User: The target is a helix-turn-helix domain protein from Gemmata: MARPATPMFPEPTAEEICSEGALSPDGAAEFTSLSRPEIDRAIARGEIEIFRYGRRVLIAKREAVRWLATYLEASRQNAGRI
The starting antibody Fv is: VH: QVQLVESGGGVVQPGRSLRLSCAASGFNFIFFSMHWIRQSPGKGLEWVAIIKAGDSRTYYADSVKGRFTISRDNSKNTLYLQMNSLRAEDTAVYYCAKNVNGSEYSSRGMGVWGQGTTVTVSS VL: DIQMTQSPSTLSTSVGDRVTITCRASQSVSNRLAWYQQKPGKAPKLLIYKASTLQSGVPSRFSGSGSGTEFTLTISSLQPDDFATYYCQQYYYGITFGQGTKLEIK

Here is the predicted structure of the unmutated complex.
Amino acid sequence: MARPATPMFPEPTAEEICSEGALSPDGAAEFTSLSRPEIDRAIARGEIEIFRYGRRVLIAKREAVRWLATYLEASRQNAGRI
Amino acid sequence: QVQLVESGGGVVQPGRSLRLSCAASGFNFIFFSMHWIRQSPGKGLEWVAIIKAGDSRTYYADSVKGRFTISRDNSKNTLYLQMNSLRAEDTAVYYCAKNVNGSEYSSRGMGVWGQGTTVTVSS
Amino acid sequence: DIQMTQSPSTLSTSVGDRVTITCRASQSVSNRLAWYQQKPGKAPKLLIYKASTLQSGVPSRFSGSGSGTEFTLTISSLQPDDFATYYCQQYYYGITFGQGTKLEIK
């Protein structure tokens, strides 16, 4: 069978997303040096992606890094407007 | 409340250019990938382009590649579409849209759409 | 590109009816499928994503099912507000939409 065409903009695999491990929401707060309520609000706003394993919420470490970098860039832009 | 408002549509001759804008409010714009989608009687709904959150990588439908450029200004919460070398088949209502979630690995459902701006390309 | 084919093209129905609209993909799209509602002169409105996840604020009478190549949107008891055109959309390989299903009052 012929392989399907390469996607126009490929999705990363689950292995790629989780290649550096996963964090609990408490772990993500510790990792980012932000409060747990700040992490919960980002989840509720859809800004940071989660996975579920049973009742547990997991955040890929790669995703936490991506979100933190974006958050810090937004903060730098706001500070520059003073 | 999340809102997207397109502007910049109009009537132009083939070969001309237009720039569309999409003003975003009610959400943290920088975290979300943004799309342009167009709708015409001949081709229905057609995805045009995406600009990703974060690194702002861009991808285009083959029908517009090399002619259209998607861009964003995160400081102004604004998405753009520069349309060059316009053709009659580009005639459509153009919508901007926001993904449901910021990360692209879980969903590319378009949770919020603007009301659209009309582009007419005719001789 | 992955072709998305909807059936029927037009469906005449009455308030209170159960309605089923189908969408077929030319190759598997896993669960990467969304459903939209569009009324004349308005933008599409997201109803369902990931094949079966209801978007916030969408009435529970809407449901989606399927995976791979065959998907359905079901309206359990049609309301007057539900007369519209419905589109499916895959996002597994790029993004493509079905041609639409127009739901009309009988």
Where do they meet?

Model: Heavy and light chain residues carry H: and L:, target residues have no prefix, and numbering is sequential along each chain. CDR-H1 lies against G46, E47 and the helix bearing W67, T70 and Y71. CDR-H3 reaches from E49 and F51 to the target's N-terminal loop, where both chains touch F9. All structures and outcomes here are computed predictions, with no binding measurements behind them.

User: Each variant builds on the parent, the best design so far. Does H:E104→P with H:S107→Y make a tighter or looser binder?

Model: Tighter, by prediction, so this becomes the parent. In CDR-H3, H:E104 only grazes E11, a like charge, whereas proline packs against R66. H:S107 has no lasting contact, but tyrosine packs on F9 and makes a backbone hydrogen bond to E11. H:K52 also gains a bond to M8's backbone. Either mutation could be responsible.

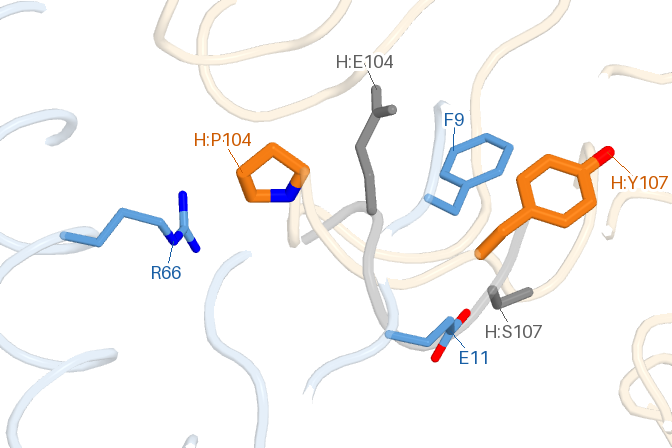
H:E104→P and H:S107→Y near F9, E11 and R66, the old binder overlaid on the new pose, with old side chains gray, new ones orange and target residues blue. In every panel, a dashed line is a polar contact in that particular model; the text follows the consensus of the predictions, so the two can differ.

User: Will the target be bound less tightly after H:Y59→D, L:R32→V and L:Y91→R?

Model: Yes, much less tightly in the model. CDR-H2's H:Y59 rests on M8, a contact aspartate gives up. Valine in CDR-L1 loses L:R32's salt bridge to E11, while arginine in CDR-L3 still touches F9. Losing both nonpolar packing and a charge pair plausibly loosens the hold on this loop.

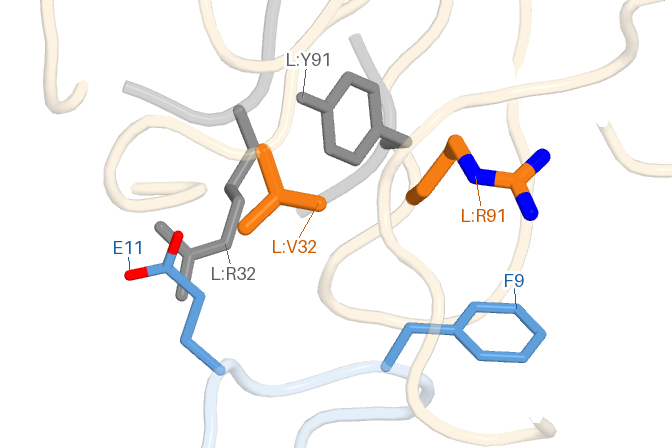
L:R32→V and L:Y91→R beside F9 and E11.

User: Estimate whether H:Y105→T with H:Y107→K improves, impairs or maintains binding.

Model: It likely impairs binding severely. H:Y105 packs on P10 and P12 and pairs backbones with E11; threonine keeps only P12. Lysine loses H:Y107's hold on F9 and E11, and the pose shifts. Neither replacement seems to supply the broad surface of a ring.

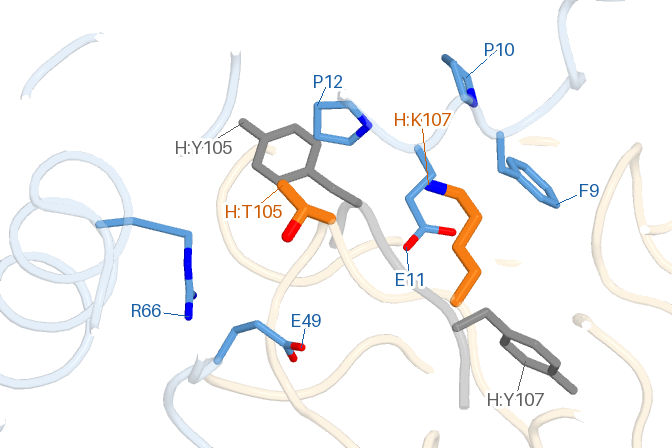
H:Y105→T and H:Y107→K with F9, P10, E11, P12, E49 and R66.

User: Is H:F31→L tighter or looser than the parent?

Model: Predicted to be looser. This CDR-H1 phenylalanine touches E47, W67, T70 and Y71. Leucine keeps E47 and T70 but misses both aromatic residues, suggesting that hydrophobicity without the ring's reach is insufficient.

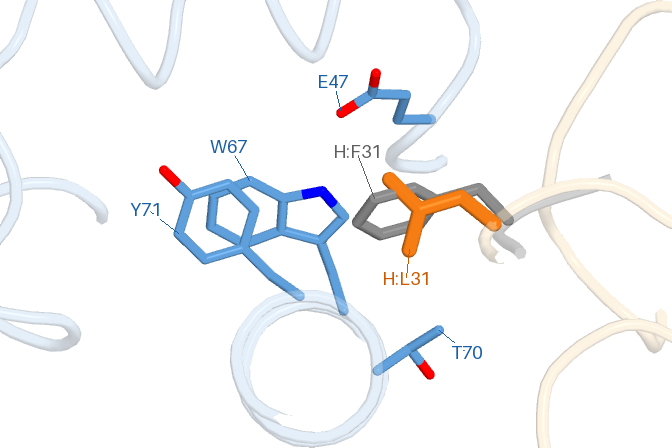
H:F31→L among E47, W67, T70 and Y71.

User: Does H:Y107→T weaken binding?

Model: Yes, the predicted loss is large. Threonine keeps neither the F9 packing nor the bond to E11. Nearby, H:K52 releases M8, L:R32 stops packing on E11 and L:Y91 leaves F9. This single mutation suggests that the tyrosine steadies the loop for both chains.

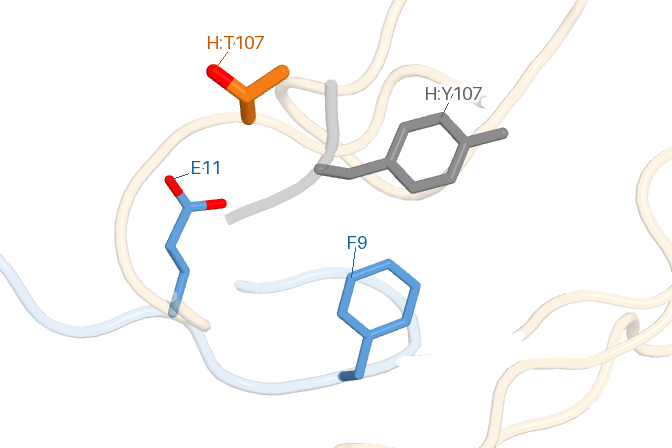
H:Y107→T beside F9 and E11.

User: What is the estimate for H:I50→N with H:Y107→L?

Model: Binding is likely impaired. CDR-H2's H:I50 packs on M8 and F9, whereas polar asparagine merely brushes F9. Leucine retains the tyrosine's F9 contact but not its E11 bond. The loss is milder than with threonine, perhaps because leucine still covers F9, though the second mutation clouds the comparison.

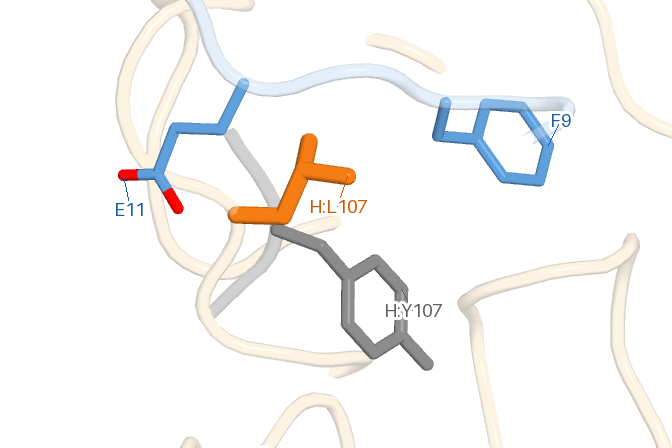
H:Y107→L beside F9 and E11.

User: Tighter or looser with H:F32→Y and H:Y105→P?

Model: Far looser, the model predicts. In the parent, CDR-H1's H:F32 lies on G46 and E47, and H:Y105 pairs with E11's backbone. The variant cannot be placed reliably, so its contacts are unknown. Proline lacks a backbone NH and could disrupt that pairing, but the added hydroxyl at H:32 may also matter.

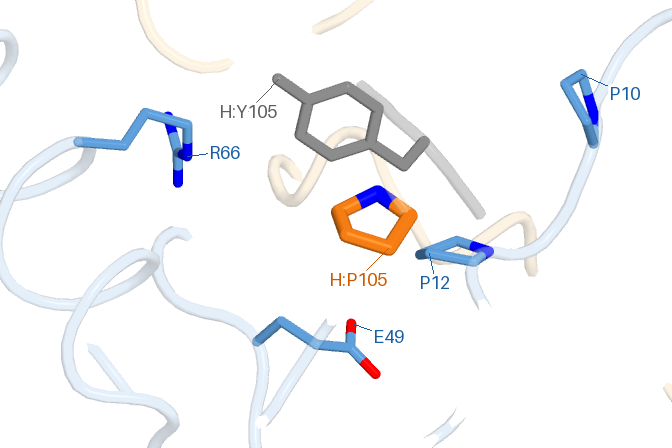
H:Y105→P with P10, P12, E49 and R66.

User: Is the target held less tightly after H:N28→R, H:N101→R and L:G94→T?

Model: No, more tightly by prediction, and all three carry forward. In CDR-H1, H:N28's hydrogen bond to E47 becomes a salt bridge, and the arginine also packs on Y71, although it approaches the positive R45. In CDR-H3, H:101 trades a hydrogen bond to E49 for one to I48's backbone. L:94 only skims M8 either way, while L:Y92 gains bonds to the backbone of A5 and M8. Positive charge plausibly suits the acidic patch, but no mutation is isolated.

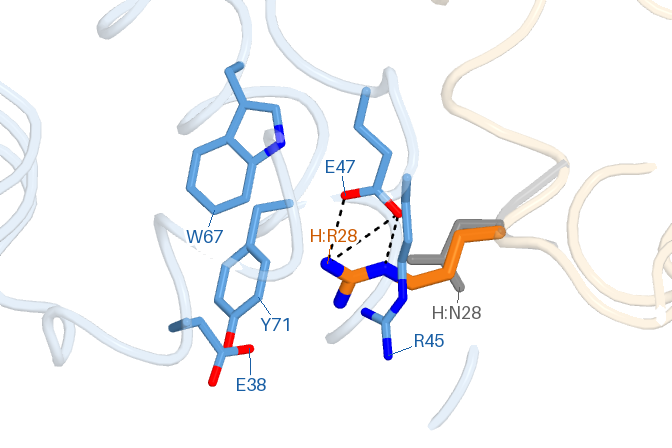
H:N28→R near E38, R45, E47, W67 and Y71.

User: Do H:R28→P, H:F32→L and H:Y105→T improve, impair or maintain binding?

Model: They likely impair it greatly, and no trustworthy pose emerges. They remove the arginine paired with E47, the ring on G46 and E47, and the tyrosine now against P12, I17 and R66. Disturbing both loops together may be too much.

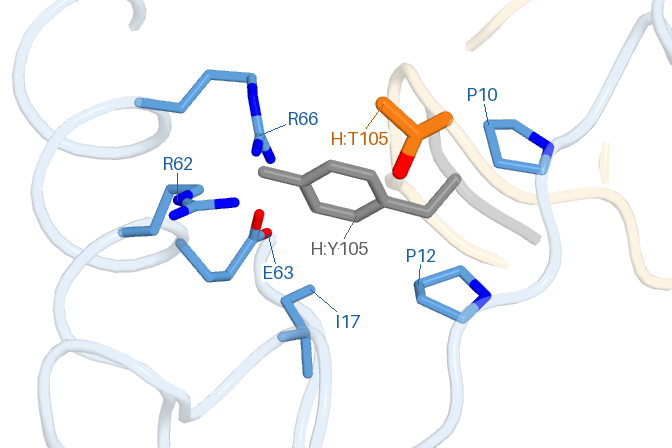
H:Y105→T overlaid on the parent's pose, with P10, P12, I17, R62, E63 and R66.

User: Is the variant with H:F31→L and H:F32→S tighter or looser?

Model: Much looser in the prediction, with no dependable placement. The parent's adjacent rings cover G46, E47 and the W67 helix. H:F31→L alone costs less, albeit in an earlier parent, so shrinking H:F32 to a polar serine probably adds to the damage.

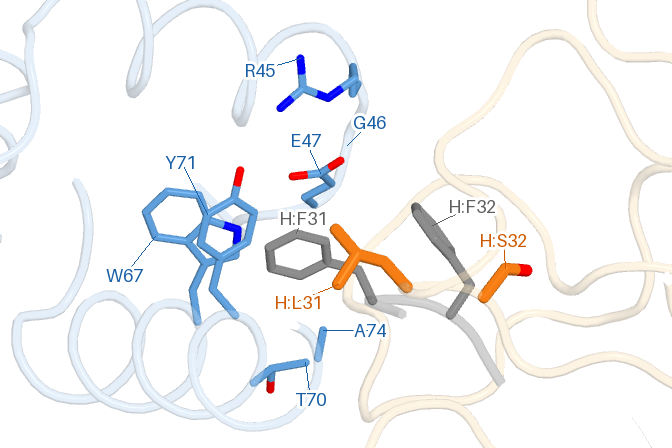
H:F31→L and H:F32→S with R45, G46, E47, W67, T70, Y71 and A74.

User: Will L:Y93→G loosen the hold?

Model: No, predicted binding is about equal, and the parent stays. This CDR-L3 tyrosine packs on A5, while glycine hardly reaches M8. Neighbouring L:Y92 loses its contacts with A5, P7 and M8, and framework H:W47 gains M8. The ring appears dispensable, though the contacts do not fully explain why these losses are tolerated.

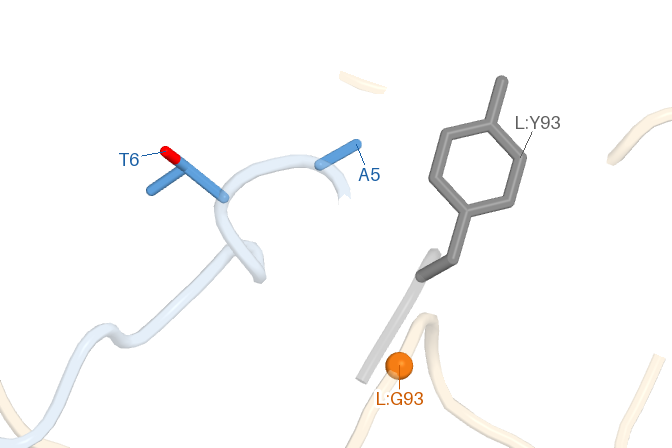
L:Y93→G beside A5 and T6.

User: How would you estimate the effect of H:S106→Y?

Model: It likely improves binding, and this variant becomes the parent. The CDR-H3 serine offers a hydrogen bond to E11. Tyrosine packs against E11, P12, I17, E49 and F51, and bonds to P12's backbone. H:R108 gains a salt bridge to E11, while H:R101 releases I48. The ring seems to fill a partly nonpolar hollow that serine cannot span.

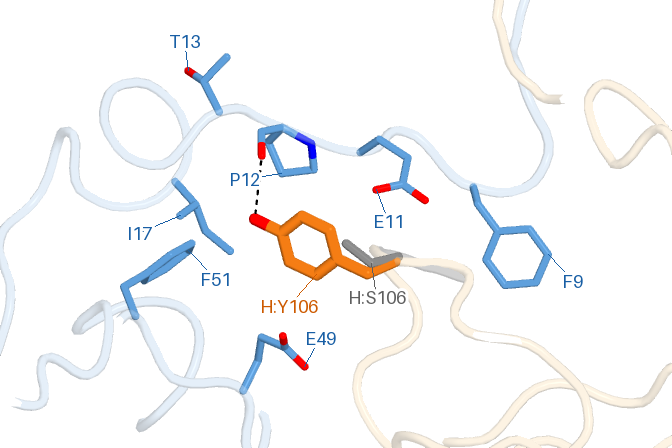
H:S106→Y among F9, E11, P12, T13, I17, E49 and F51.

User: Do L:S30→G, L:Y91→L and L:Y92→F give a tighter or looser binder?

Model: A far looser one, as modelled. L:30 in CDR-L1 has no stable contact either way. Leucine loses L:Y91's faint touches on M8, F9 and E11. Phenylalanine keeps L:Y92's P7 packing and M8 backbone pairing, trading R3 for A5 and T6. These local changes look too modest to explain the drop, but H:K52, H:Y105 and H:Y106 all lose bonds to the loop's backbone, suggesting an indirect effect.

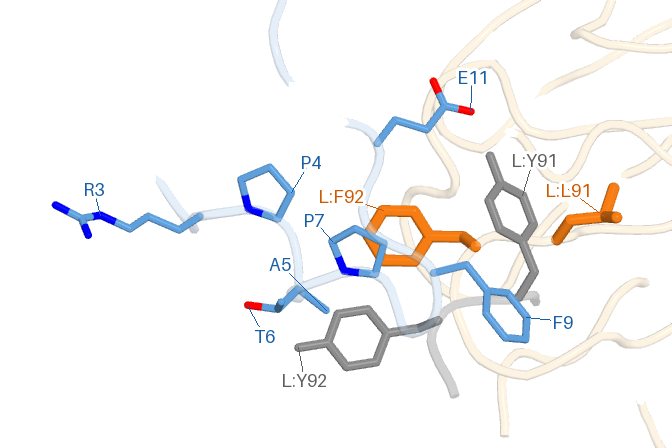
L:Y92→F and L:Y91→L with R3, P4, A5, T6, P7, F9 and E11.

User: Is binding weaker after H:F32→Q and H:P104→I?

Model: Yes, it is predicted to be weaker. Glutamine only grazes R45 and G46, where phenylalanine packs on G46 and E47. Isoleucine keeps proline's R66 contact, yet H:R101 loses a salt bridge to E49, H:Y105 leaves R66 and H:Y106 leaves I17. The missing ring, a less rigid CDR-H3 or both could be responsible.

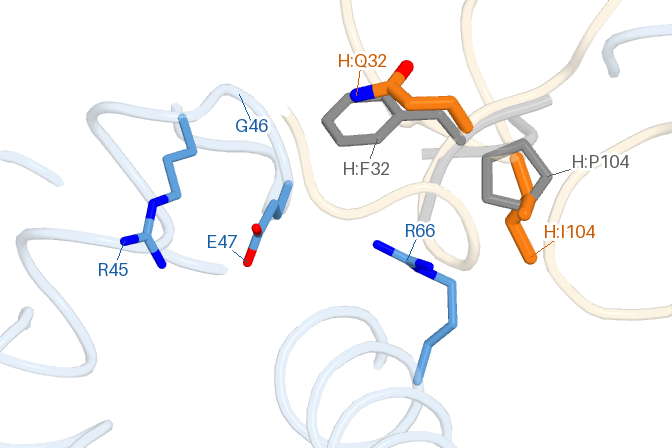
H:P104→I and H:F32→Q with R45, G46, E47 and R66.

User: Estimate the effect of H:F31→R, H:Y59→I and L:Y91→K.

Model: They likely impair binding. Arginine keeps H:F31's contacts with E47, W67 and Y71, adding a salt bridge to E47 and a bond to W67's backbone, but loses T70. Isoleucine still touches M8, and lysine packs on F9, which L:Y91 only brushes. However, H:I30 leaves T70 and E73, and H:Y105 loses its E11 pairing. The new polar contacts apparently fail to compensate, though no single mutation can be blamed.

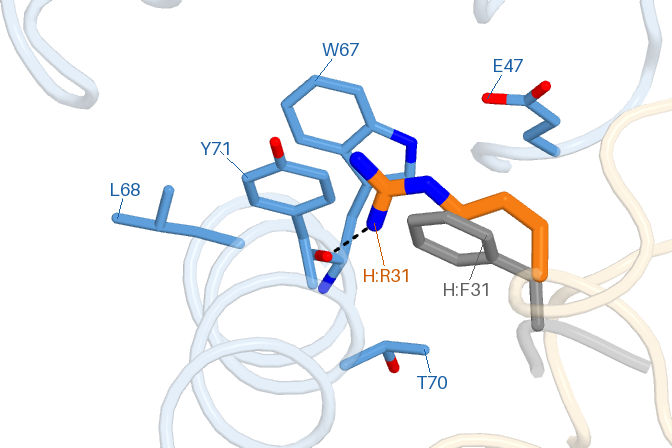
H:F31→R among E47, W67, L68, T70 and Y71.

User: Which design comes out best overall?

Model: The one combining H:N28→R, H:N101→R, H:E104→P, H:S106→Y, H:S107→Y and L:G94→T. It has a confidently modelled interface and is predicted to bind far better than the start.
Its sequence is: VH: QVQLVESGGGVVQPGRSLRLSCAASGFRFIFFSMHWIRQSPGKGLEWVAIIKAGDSRTYYADSVKGRFTISRDNSKNTLYLQMNSLRAEDTAVYYCAKNVRGSPYYYRGMGVWGQGTTVTVSS VL: DIQMTQSPSTLSTSVGDRVTITCRASQSVSNRLAWYQQKPGKAPKLLIYKASTLQSGVPSRFSGSGSGTEFTLTISSLQPDDFATYYCQQYYYTITFGQGTKLEIK

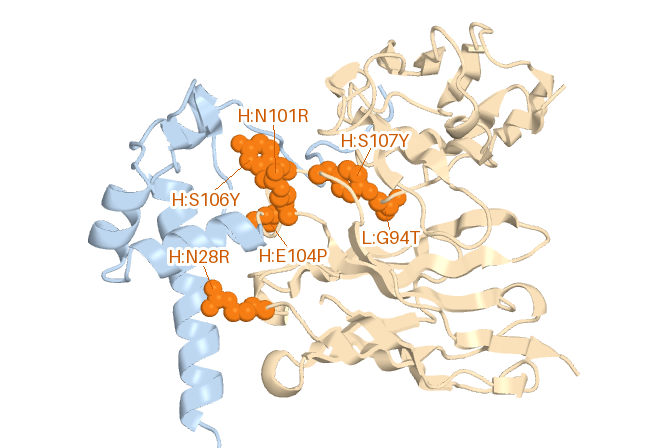
The whole final complex, with the target pale blue, the binder pale orange and side chains that differ from the start as orange spheres.

User: What does this target want from a binder?

Model: The predictions favor aromatic packing in two regions. In CDR-H3, H:Y106 fits between P12, I17 and F51, and H:Y107 covers F9. In CDR-H1, H:F31 reaches W67 and Y71. Single mutations support each of these. H:Y105 and H:F32 also look worth keeping, though they only change alongside other residues.

Around the rings, the favored design places arginines by glutamates: H:R28 by E38 and E47, H:R101 by E49, and H:R108 and L:R32 by E11. H:P104 rests on R66, H:Y59 covers M8, and H:G102, H:K52 and H:Y105 bond to the target's backbone.

The predictions argue against shrinking the key rings, swapping them for charged side chains or disturbing the backbone bonds along M8 to P12. L:Y93, at the edge, appears to have more room for change.